The target is a bacterial iron-sulfur cluster repair di-iron protein.

Target sequence: MIHVISFIRVETPSCLQKNHFIYQEEQAMTTTQLESLTIKDIVTQDFQTAAIFEKHSLDFCCRGGKTVEEACRERGIAPEIIFAELMHVTPATSGGLSRFGQWDADFLIDYIVANHHKYVSKMIPVILAHTQKVASVHGERHPEVIRIASLFQGVAADLTQHMQKEELMLFPYIKHLLNAKRTGSVHQQPPFGSAQNPIRMMMQEHQKAGDELYEIRSLSNSYAPPEDACTTYRVSYGELQEFERDLHQHVHLENNILFPEAVRLEAQLNGQSQS

Starting minibinder sequence: SPEEEIEVIENEIEFNENQVKFAEDFLKGLKKQPGSSRNKQQMKFFEKLKKQKKAKAKRLRKQRRKIKRAMRQ

In silico complex, binder last:
Amino acid sequence: MIHVISFIRVETPSCLQKNHFIYQEEQAMTTTQLESLTIKDIVTQDFQTAAIFEKHSLDFCCRGGKTVEEACRERGIAPEIIFAELMHVTPATSGGLSRFGQWDADFLIDYIVANHHKYVSKMIPVILAHTQKVASVHGERHPEVIRIASLFQGVAADLTQHMQKEELMLFPYIKHLLNAKRTGSVHQQPPFGSAQNPIRMMMQEHQKAGDELYEIRSLSNSYAPPEDACTTYRVSYGELQEFERDLHQHVHLENNILFPEAVRLEAQLNGQSQS
Amino acid sequence: SPEEEIEVIENEIEFNENQVKFAEDFLKGLKKQPGSSRNKQQMKFFEKLKKQKKAKAKRLRKQRRKIKRAMRQ
């Protein structure tokens, strides 16, 4: 068994005269555990592993319900390569990707909005301008960039509405559930019946966006600009690549951590109201 | 192929119609609750969403009819 030591920084609230570091010994996942876990569970236990799966184009967000061996078999990758890389991920090496599965839902929501929704909202107009410019200048010689611009326009419109639905409707309800649990109060019936209804819609929207970004990756030959690409062309491919990478992390936090926790909270509150 | 294009369009129609159905059910549920500023924001947003998704589904059905006519020639 490999022991992983994580660092938890505790600050004394009054005057902030010193910081206390509390070292917690955490068990690393064994090879046997890694073999039995799904990819989404591996990333949930240690978010640092997401970079390994991203590097090898192994889905950990929408279709992360496969084991490493199953996903590797589908891609023609020797799973020993992935297991070796996973075994090298330690808290001391990377300096602190979080274990988001241990976060309260309200704190996780605030993180998603501040880090992922804000990033998406910032980058959409930038990537729209760049992809449309590339399509107009280079589309005759490189017709794939016309399709890339069209796909991204759809992704941008859909994700904008998607995040608005989450922030206006779903996330406030999840915070309400958590508050009701903390105070022991009876939660109010939502207009949509149960969390499952909007969660199903959000997950379908995630799948559609992920599929469209995968098509962009394919059309761009994995974001490899041609030799005659101008600066804007090269920049746009880098921006698209980072946008896809960010979306995979963003969707993982929602699909595999937040949404299951919301369903669990709702079920607990409904069961607690019955004695 | 025209068959593949039809399948893509049909999936897109279903996607937009599911959005319309959710918006309709949500708006119905909101009307049963006491009014609030959040409810008014939600009603405005979902009425707009419903209208936009209905229009999209209509355009997709027109596109599908055009492709099917071409396939019969």
């Amino acid at each position: 068994m490999i022991h992983v030591i994580s660092f938890i920084r505790v600050e004394t609230p009054s005057c902030l005269q010193k910081n206390h570091f509390i070292y917690q010994e955490e068990q690393a996942m064994t090879t046997t555990q890694l073999e039995s876990l799904t990819i989404k569970d591996i990333v949930t236990q240690d978010f640092q592993t997401a970079a390994i799966f991203e590097k090898h184009s192994l889905d950990f967000c929408c279709r992360g319900g496969k084991t490493v061996e199953e996903a590797c078999r589908e891609r023609g990758i020797a799973p020993e390569i992935i297991f070796a890389e996973l075994m090298h991920v330690t808290p001391a090496t990377s300096g602190g990707l979080s274990r988001f599965g241990q976060w309260d839902a309200d704190f996780l929501i605030d993180y998603i909005v501040a880090n992922h929704h804000k990033y998406v909202s910032k980058m959409i107009p930038v990537i729209l301008a760049h992809t449309q410019k590339v399509a107009s200048v280079h589309g005759e010689r490189h017709p794939e960039v016309i399709r890339i611009a069209s796909l991204f326009q759809g992704v941008a419109a859909d994700l904008t509405q998607h995040m608005q639905k989450e922030e206006l409707m779903l996330f406030p309800y999840i915070k309400h559930l958590l508050n009701a649990k903390r105070t022991g109060s009876v939660h109010q019936q939502p207009p949509f019946g149960s969390a499952q209804n909007p969660i199903r819609m959000m997950m379908q929207e995630h799948q559609k966006a992920g599929d469209e970004l995968y098509e962009i990756r394919s059309l761009s030959n994995s974001y490899a600009p041609p030799e005659d690409a101008c600066t804007t062309y090269r920049v746009s491919y880098g921006e698209l690549q980072e946008f896809e990478r960010d979306l995979h992390q963003h969707v993982h936090l929602e699909n595999n951590i937040l949404f299951p926790e919301a369903v669990r909270l709702e079920a607990q509150l409904n069961g607690q109201s019955q004695s | 192929s025209p068959e593949e294009e039809i399948e893509v369009i049909e999936n897109e129609i279903e996607f937009n119609e599911n959005q319309v159905k959710f918006a309709e059910d949500f708006l119905k549920g909101l009307k049963k609750q006491p009014g609030s500023s959040r409810n008014k924001q939600q009603m405005k947003f979902f009425e707009k969403l419903k209208k936009q998704k209905k229009a999209k589904a209509k355009r997709l059905r027109k596109q599908r009819r055009k492709i099917k006519r071409a396939m019969r020639q």

All structures and outcomes here are computational predictions, and none has been tested by experiment.

## Trial 1: positions 12 and 49

Glu12→Asn + Leu49→Glu gives a far better predicted binder than the starting design. On the binder's second helix, Leu49 only grazes target Gln161 and Lys165, whereas Glu49 lies against Lys165 and forms a salt bridge with it, despite the nearby negative charge of target Glu205. On the first helix, Asn12 gives up the salt bridge that Glu12 makes with target Lys208. Binder Phe45 gains contact with target Gln161, and binder Gln19 loses its hydrogen bond to Lys165.

Pairing a carboxylate with Lys165 is a plausible source of the gain, although neither change is tested alone. Both carry forward in what is now the current lead.

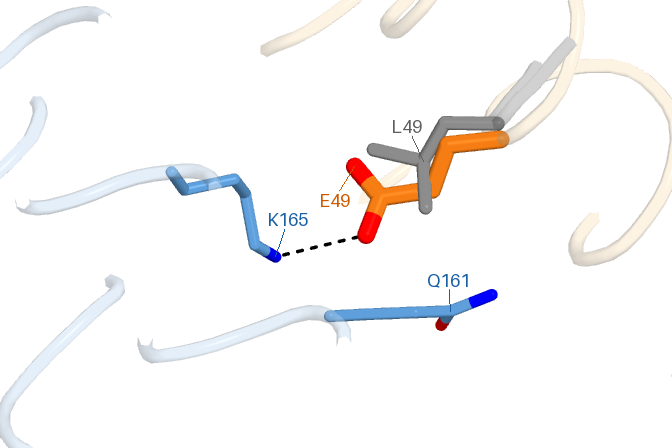
Leu49→Glu, with the old side chain in gray, the new one in orange, and target Gln161 and Lys165 in blue. Only one of the repeated predictions is pictured each time, with dashes for its possible hydrogen bonds; some don't hold up in repeat predictions, and the text doesn't count them.

## Trial 2: position 41

Gln41→Arg leaves the design about level with the current lead by the score. Either side chain on the second helix only brushes target Leu168, and the added charge finds no partner. Gln41 stays.

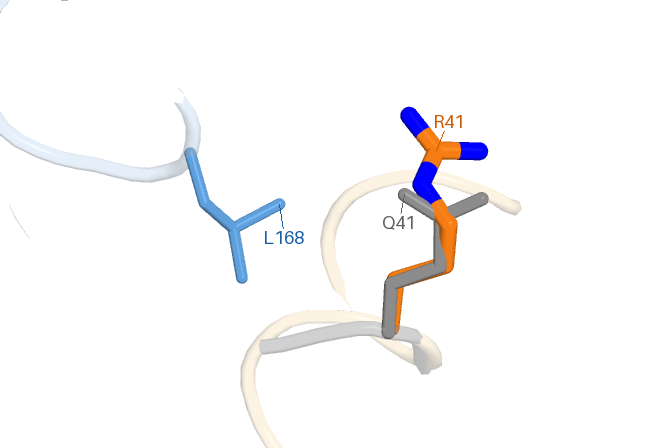
Gln41→Arg beside target Leu168.

## Trial 3: position 56

Lys56→Glu is computed to be roughly neutral. Neither residue at this second-helix position keeps a lasting contact with the target, which probably explains why a full charge reversal matters so little. The change is not kept.

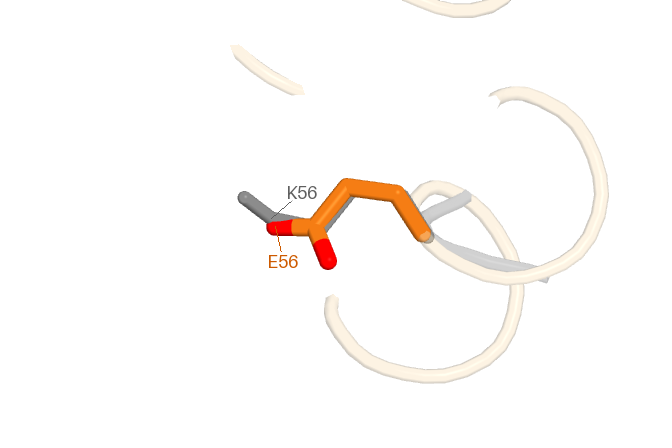
Lys56→Glu, with no target residue near enough to draw.

## Trial 4: position 49

With Glu49→Asp, the design is about as likely to bind as the current lead, by the model. The shorter acid keeps the salt bridge to target Lys165 but no longer rests against that residue or sits close to target Glu205. Binder Gln19 switches its hydrogen bond from Glu205 to Lys165, while binder Lys53 loses a salt bridge with target Asp158 and comes near the like charge of Lys165.

The negative charge at position 49 seems to matter more than the exact reach. Glu49 remains.

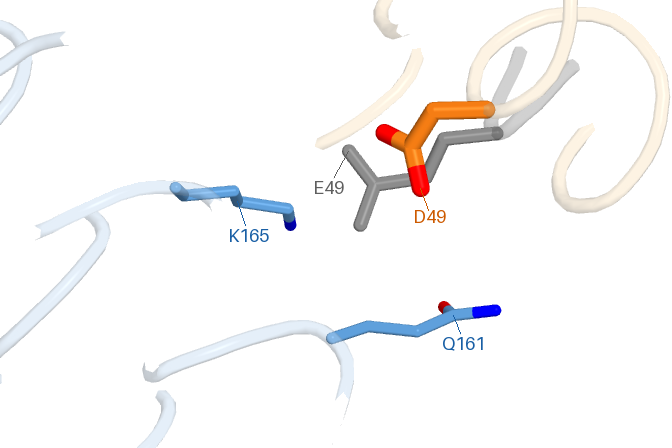
Glu49→Asp with target Gln161 and Lys165.

## Trial 5: positions 38 and 46

Arg38→Phe + Phe46→His is computed to be strongly unfavorable. In the current lead's second helix, Arg38 leans on target Pro172, and Phe46 lies against target Lys165 and Met169. The variant cannot be placed reliably on the target, so there are no new contacts to interpret.

A smaller, more polar histidine may cover the methionine and the lysine's hydrocarbon stem poorly, but the loss of Arg38 could also be responsible. Both changes are dropped.

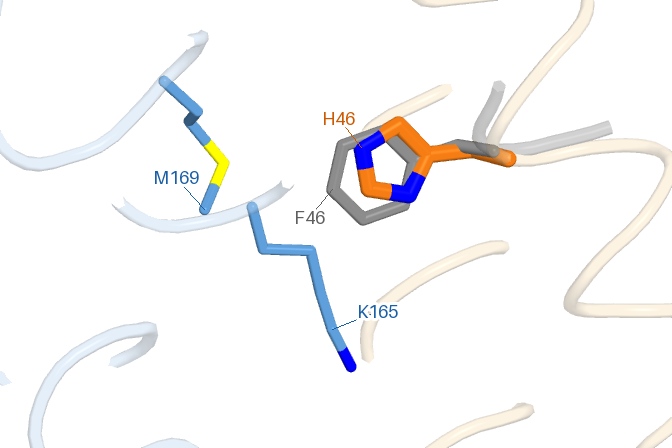
Phe46→His with target Lys165 and Met169.

## Trial 6: positions 41 and 49

Gln41→Leu + Glu49→Gln makes a much poorer predicted binder. The binder adopts a different pose, in which Gln49 meets target Phe107 and Leu41 has no stable partner on the target.

Glutamine is close to glutamate in size but cannot form the salt bridge to target Lys165, so losing that charge may release the original arrangement. A contribution from Leu41 cannot be excluded. The current lead stands.

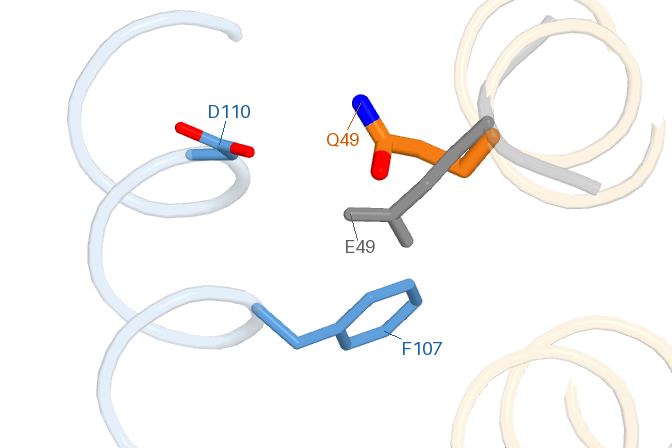
Glu49→Gln with target Phe107 and Asp110, the old binder superimposed on the new pose.

## Trial 7: positions 12 and 26

Asn12→Pro + Phe26→Trp is far inferior by the score. In the current lead, Asn12 is only at the edge of target Lys208, while Phe26 sits against a hydrophobic patch formed by target Met169, Pro191 and Phe192. The variant's placement is too uncertain to read.

Proline lacks a backbone amide hydrogen and may disrupt the first helix, and tryptophan may be too bulky for the patch. These possibilities cannot be separated, and neither change is kept.

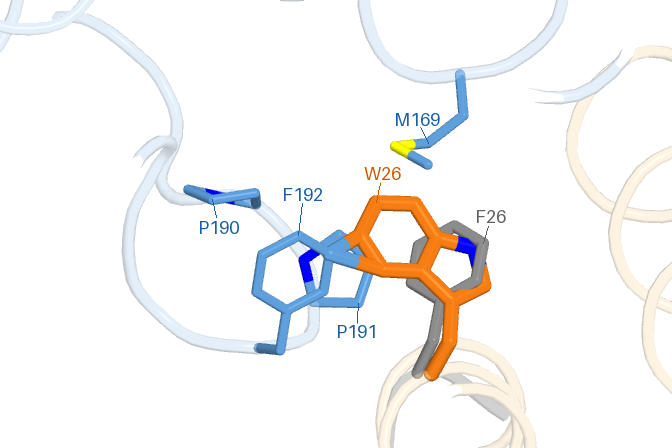
Phe26→Trp with target Met169, Pro190, Pro191 and Phe192.

## Trial 8: positions 26 and 52

After Phe26→Met + Gln52→Met, the design is less likely to bind, by the model. Met26 reaches the same target residues as the ring it replaces. On the second helix, Met52 touches target Gln161 but lacks the hydrogen bond that Gln52 makes to it, and binder Phe45 also loses contact with Gln161.

The cost could come from the missing ring, the missing hydrogen bond or both. The current lead is unchanged.

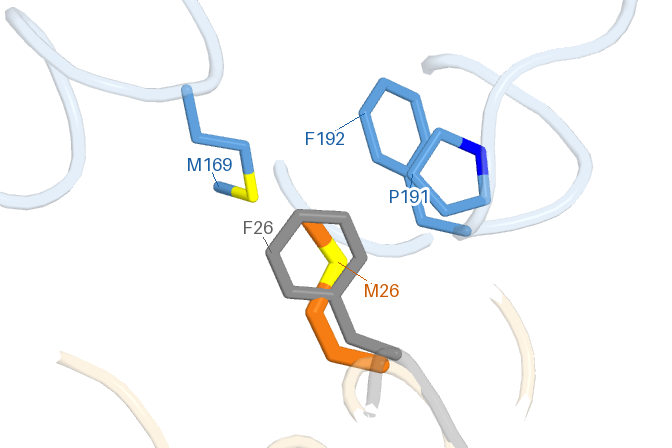
Phe26→Met with target Met169, Pro191 and Phe192.

## Trial 9: position 19

Gln19→Glu is computed to be strongly favorable. Gln19, on the first helix, rests on target Met201 and hydrogen-bonds to target Glu205. Glu19 keeps the Met201 contact, lies alongside Glu205 and forms a salt bridge with target Lys165, which now has an acidic partner from each of the binder's first two helices.

Since the side chain's size hardly changes, the new charge pairing is the likely cause. It apparently outweighs both the repulsion from Glu205 and a lost hydrogen bond between binder Lys53 and target Gln161. This design becomes the current lead.

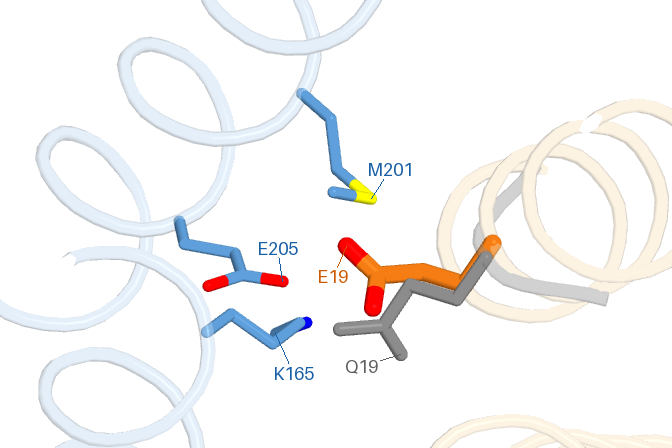
Gln19→Glu with target Lys165, Met201 and Glu205.

## Trial 10: position 42

Gln42→Leu yields a predicted binder comparable to the current lead. Gln42, on the second helix, contacts target Leu168 and hydrogen-bonds to its backbone. Leucine cannot make that bond but settles against both Leu168 and target Met169, while binder Phe45 loses touch with Leu168. The new hydrophobic contact seems roughly to offset the losses. Gln42 is retained.

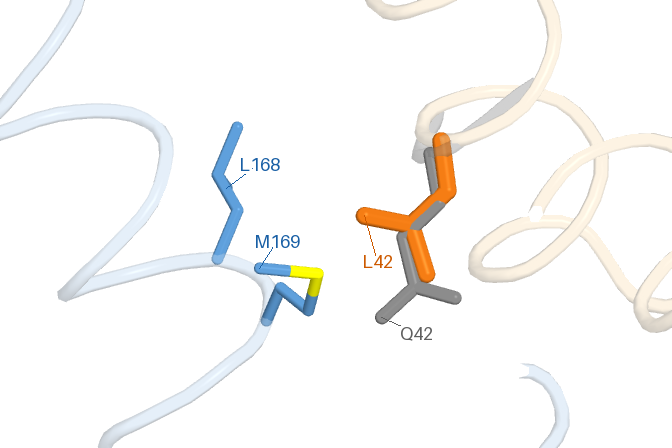
Gln42→Leu with target Leu168 and Met169.

## Trial 11: positions 49 and 52

Glu49→Trp + Gln52→Asp leaves the design far less likely to bind, by the model. Trp49 spreads over target Gln161, Lys165 and Met201, but Lys165 loses its salt bridges to both position 49 and binder Glu19. The shorter Asp52 only skims Gln161, without the earlier hydrogen bond.

Broader contact appears to be a poor substitute for these polar interactions, though the share due to each change is unknown. Both are discarded.

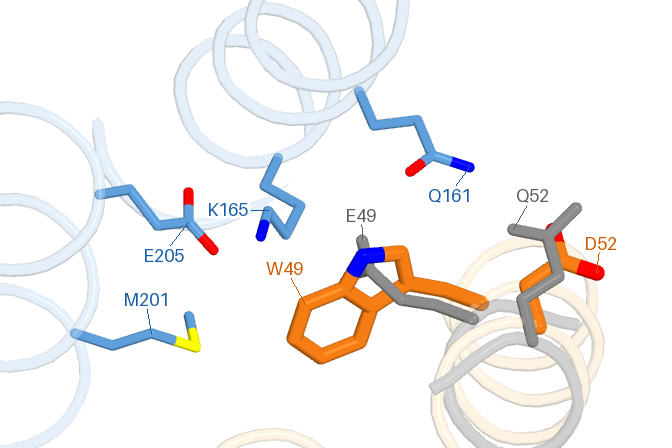
Glu49→Trp + Gln52→Asp with target Gln161, Lys165, Met201 and Glu205.

## Trial 12: position 26

Phe26→Met, now made alone, is inferior to the current lead by the score. Both side chains meet target Met169, Pro191 and Phe192, so the contacts alone do not explain the drop. A flat, rigid ring may fit against proline and phenylalanine better than a flexible chain does. The result suggests that this change also contributes to the loss in trial 8. Phe26 stays.

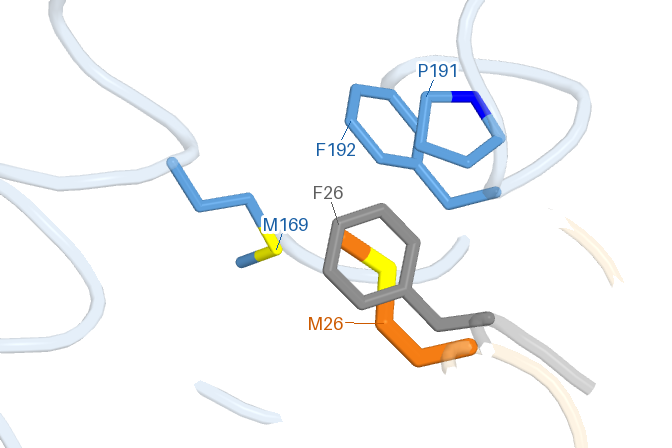
Phe26→Met beside target Met169, Pro191 and Phe192.

## Trial 13: positions 28 and 41

Lys28→Ala + Gln41→Arg is computed to make little difference. Position 28, on the first helix, has no persistent contact with the target before or after. Arg41 now lies against target Leu168 but, as in trial 2, brings no evident benefit. Neither change carries forward.

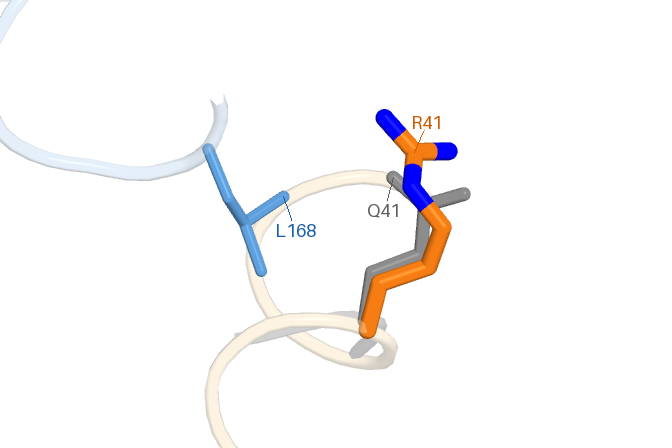
Gln41→Arg with target Leu168.

## Trial 14: positions 15 and 49

Phe15→Asp + Glu49→Ser produces a far poorer predicted binder. Phe15, on the first helix, covers target Gln204, Glu205 and Lys208, whereas Asp15 offers only a salt bridge to Lys208. Ser49 no longer engages target Lys165. Binder Glu19 also loses its close fit against target Met201 and Glu205, and Gln33, in a binder loop, loses contact with target Pro191.

The new salt bridge evidently cannot make up for removing both the ring and the acid at position 49, whose separate costs are unresolved. The current lead is kept.

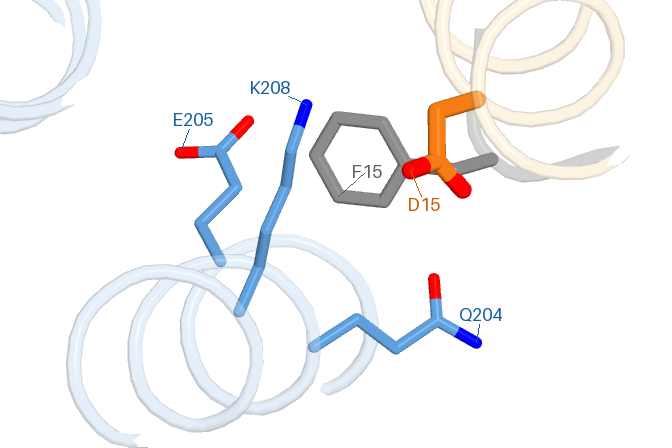
Phe15→Asp with target Gln204, Glu205 and Lys208.

## Final design

The best design overall comes from trial 9. It carries Glu12→Asn + Gln19→Glu + Leu49→Glu and is a far better predicted binder than the start, with a confidently modelled interface.

Final sequence: SPEEEIEVIENNIEFNENEVKFAEDFLKGLKKQPGSSRNKQQMKFFEKEKKQKKAKAKRLRKQRRKIKRAMRQ

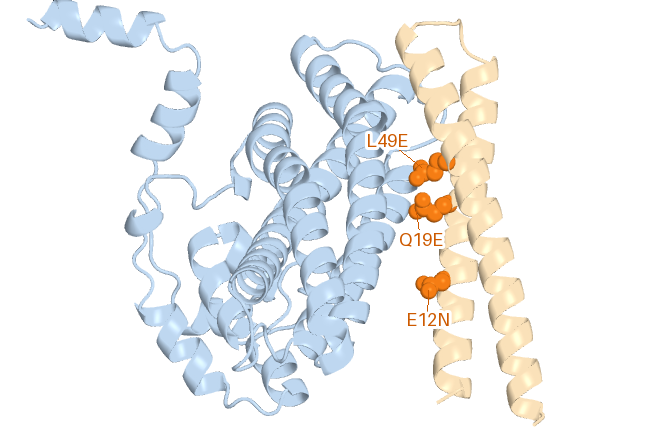
The final complex, with the target in pale blue, the binder in pale orange and the side chains that differ from the start as orange spheres.

## What the target wants

The predictions favor acids at binder positions 19 and 49, both paired with target Lys165. Glu19 has the most direct support, and position 49 accepts either glutamate or aspartate when tested alongside Gln19.

They also favor phenylalanine at binder position 26, against target Met169, Pro191 and Phe192. Binder Phe15, Phe22, Leu30, Phe45 and Phe46 extend the nonpolar face, although none is changed in isolation. Around it, binder Arg38 and Gln42 hydrogen-bond to the backbone of target Leu168, and binder Gln52 to target Gln161. Leucine serves about equally well at position 42, and the changes tried at positions 28, 41 and 56 offer no gain.

The predictions argue against methionine at binder position 26. On the less direct evidence of paired changes, they also argue against removing the charge at 49, replacing Gln52, putting polar residues in place of Phe15 or Phe46, and combining proline in the first helix with a bulkier ring at 26.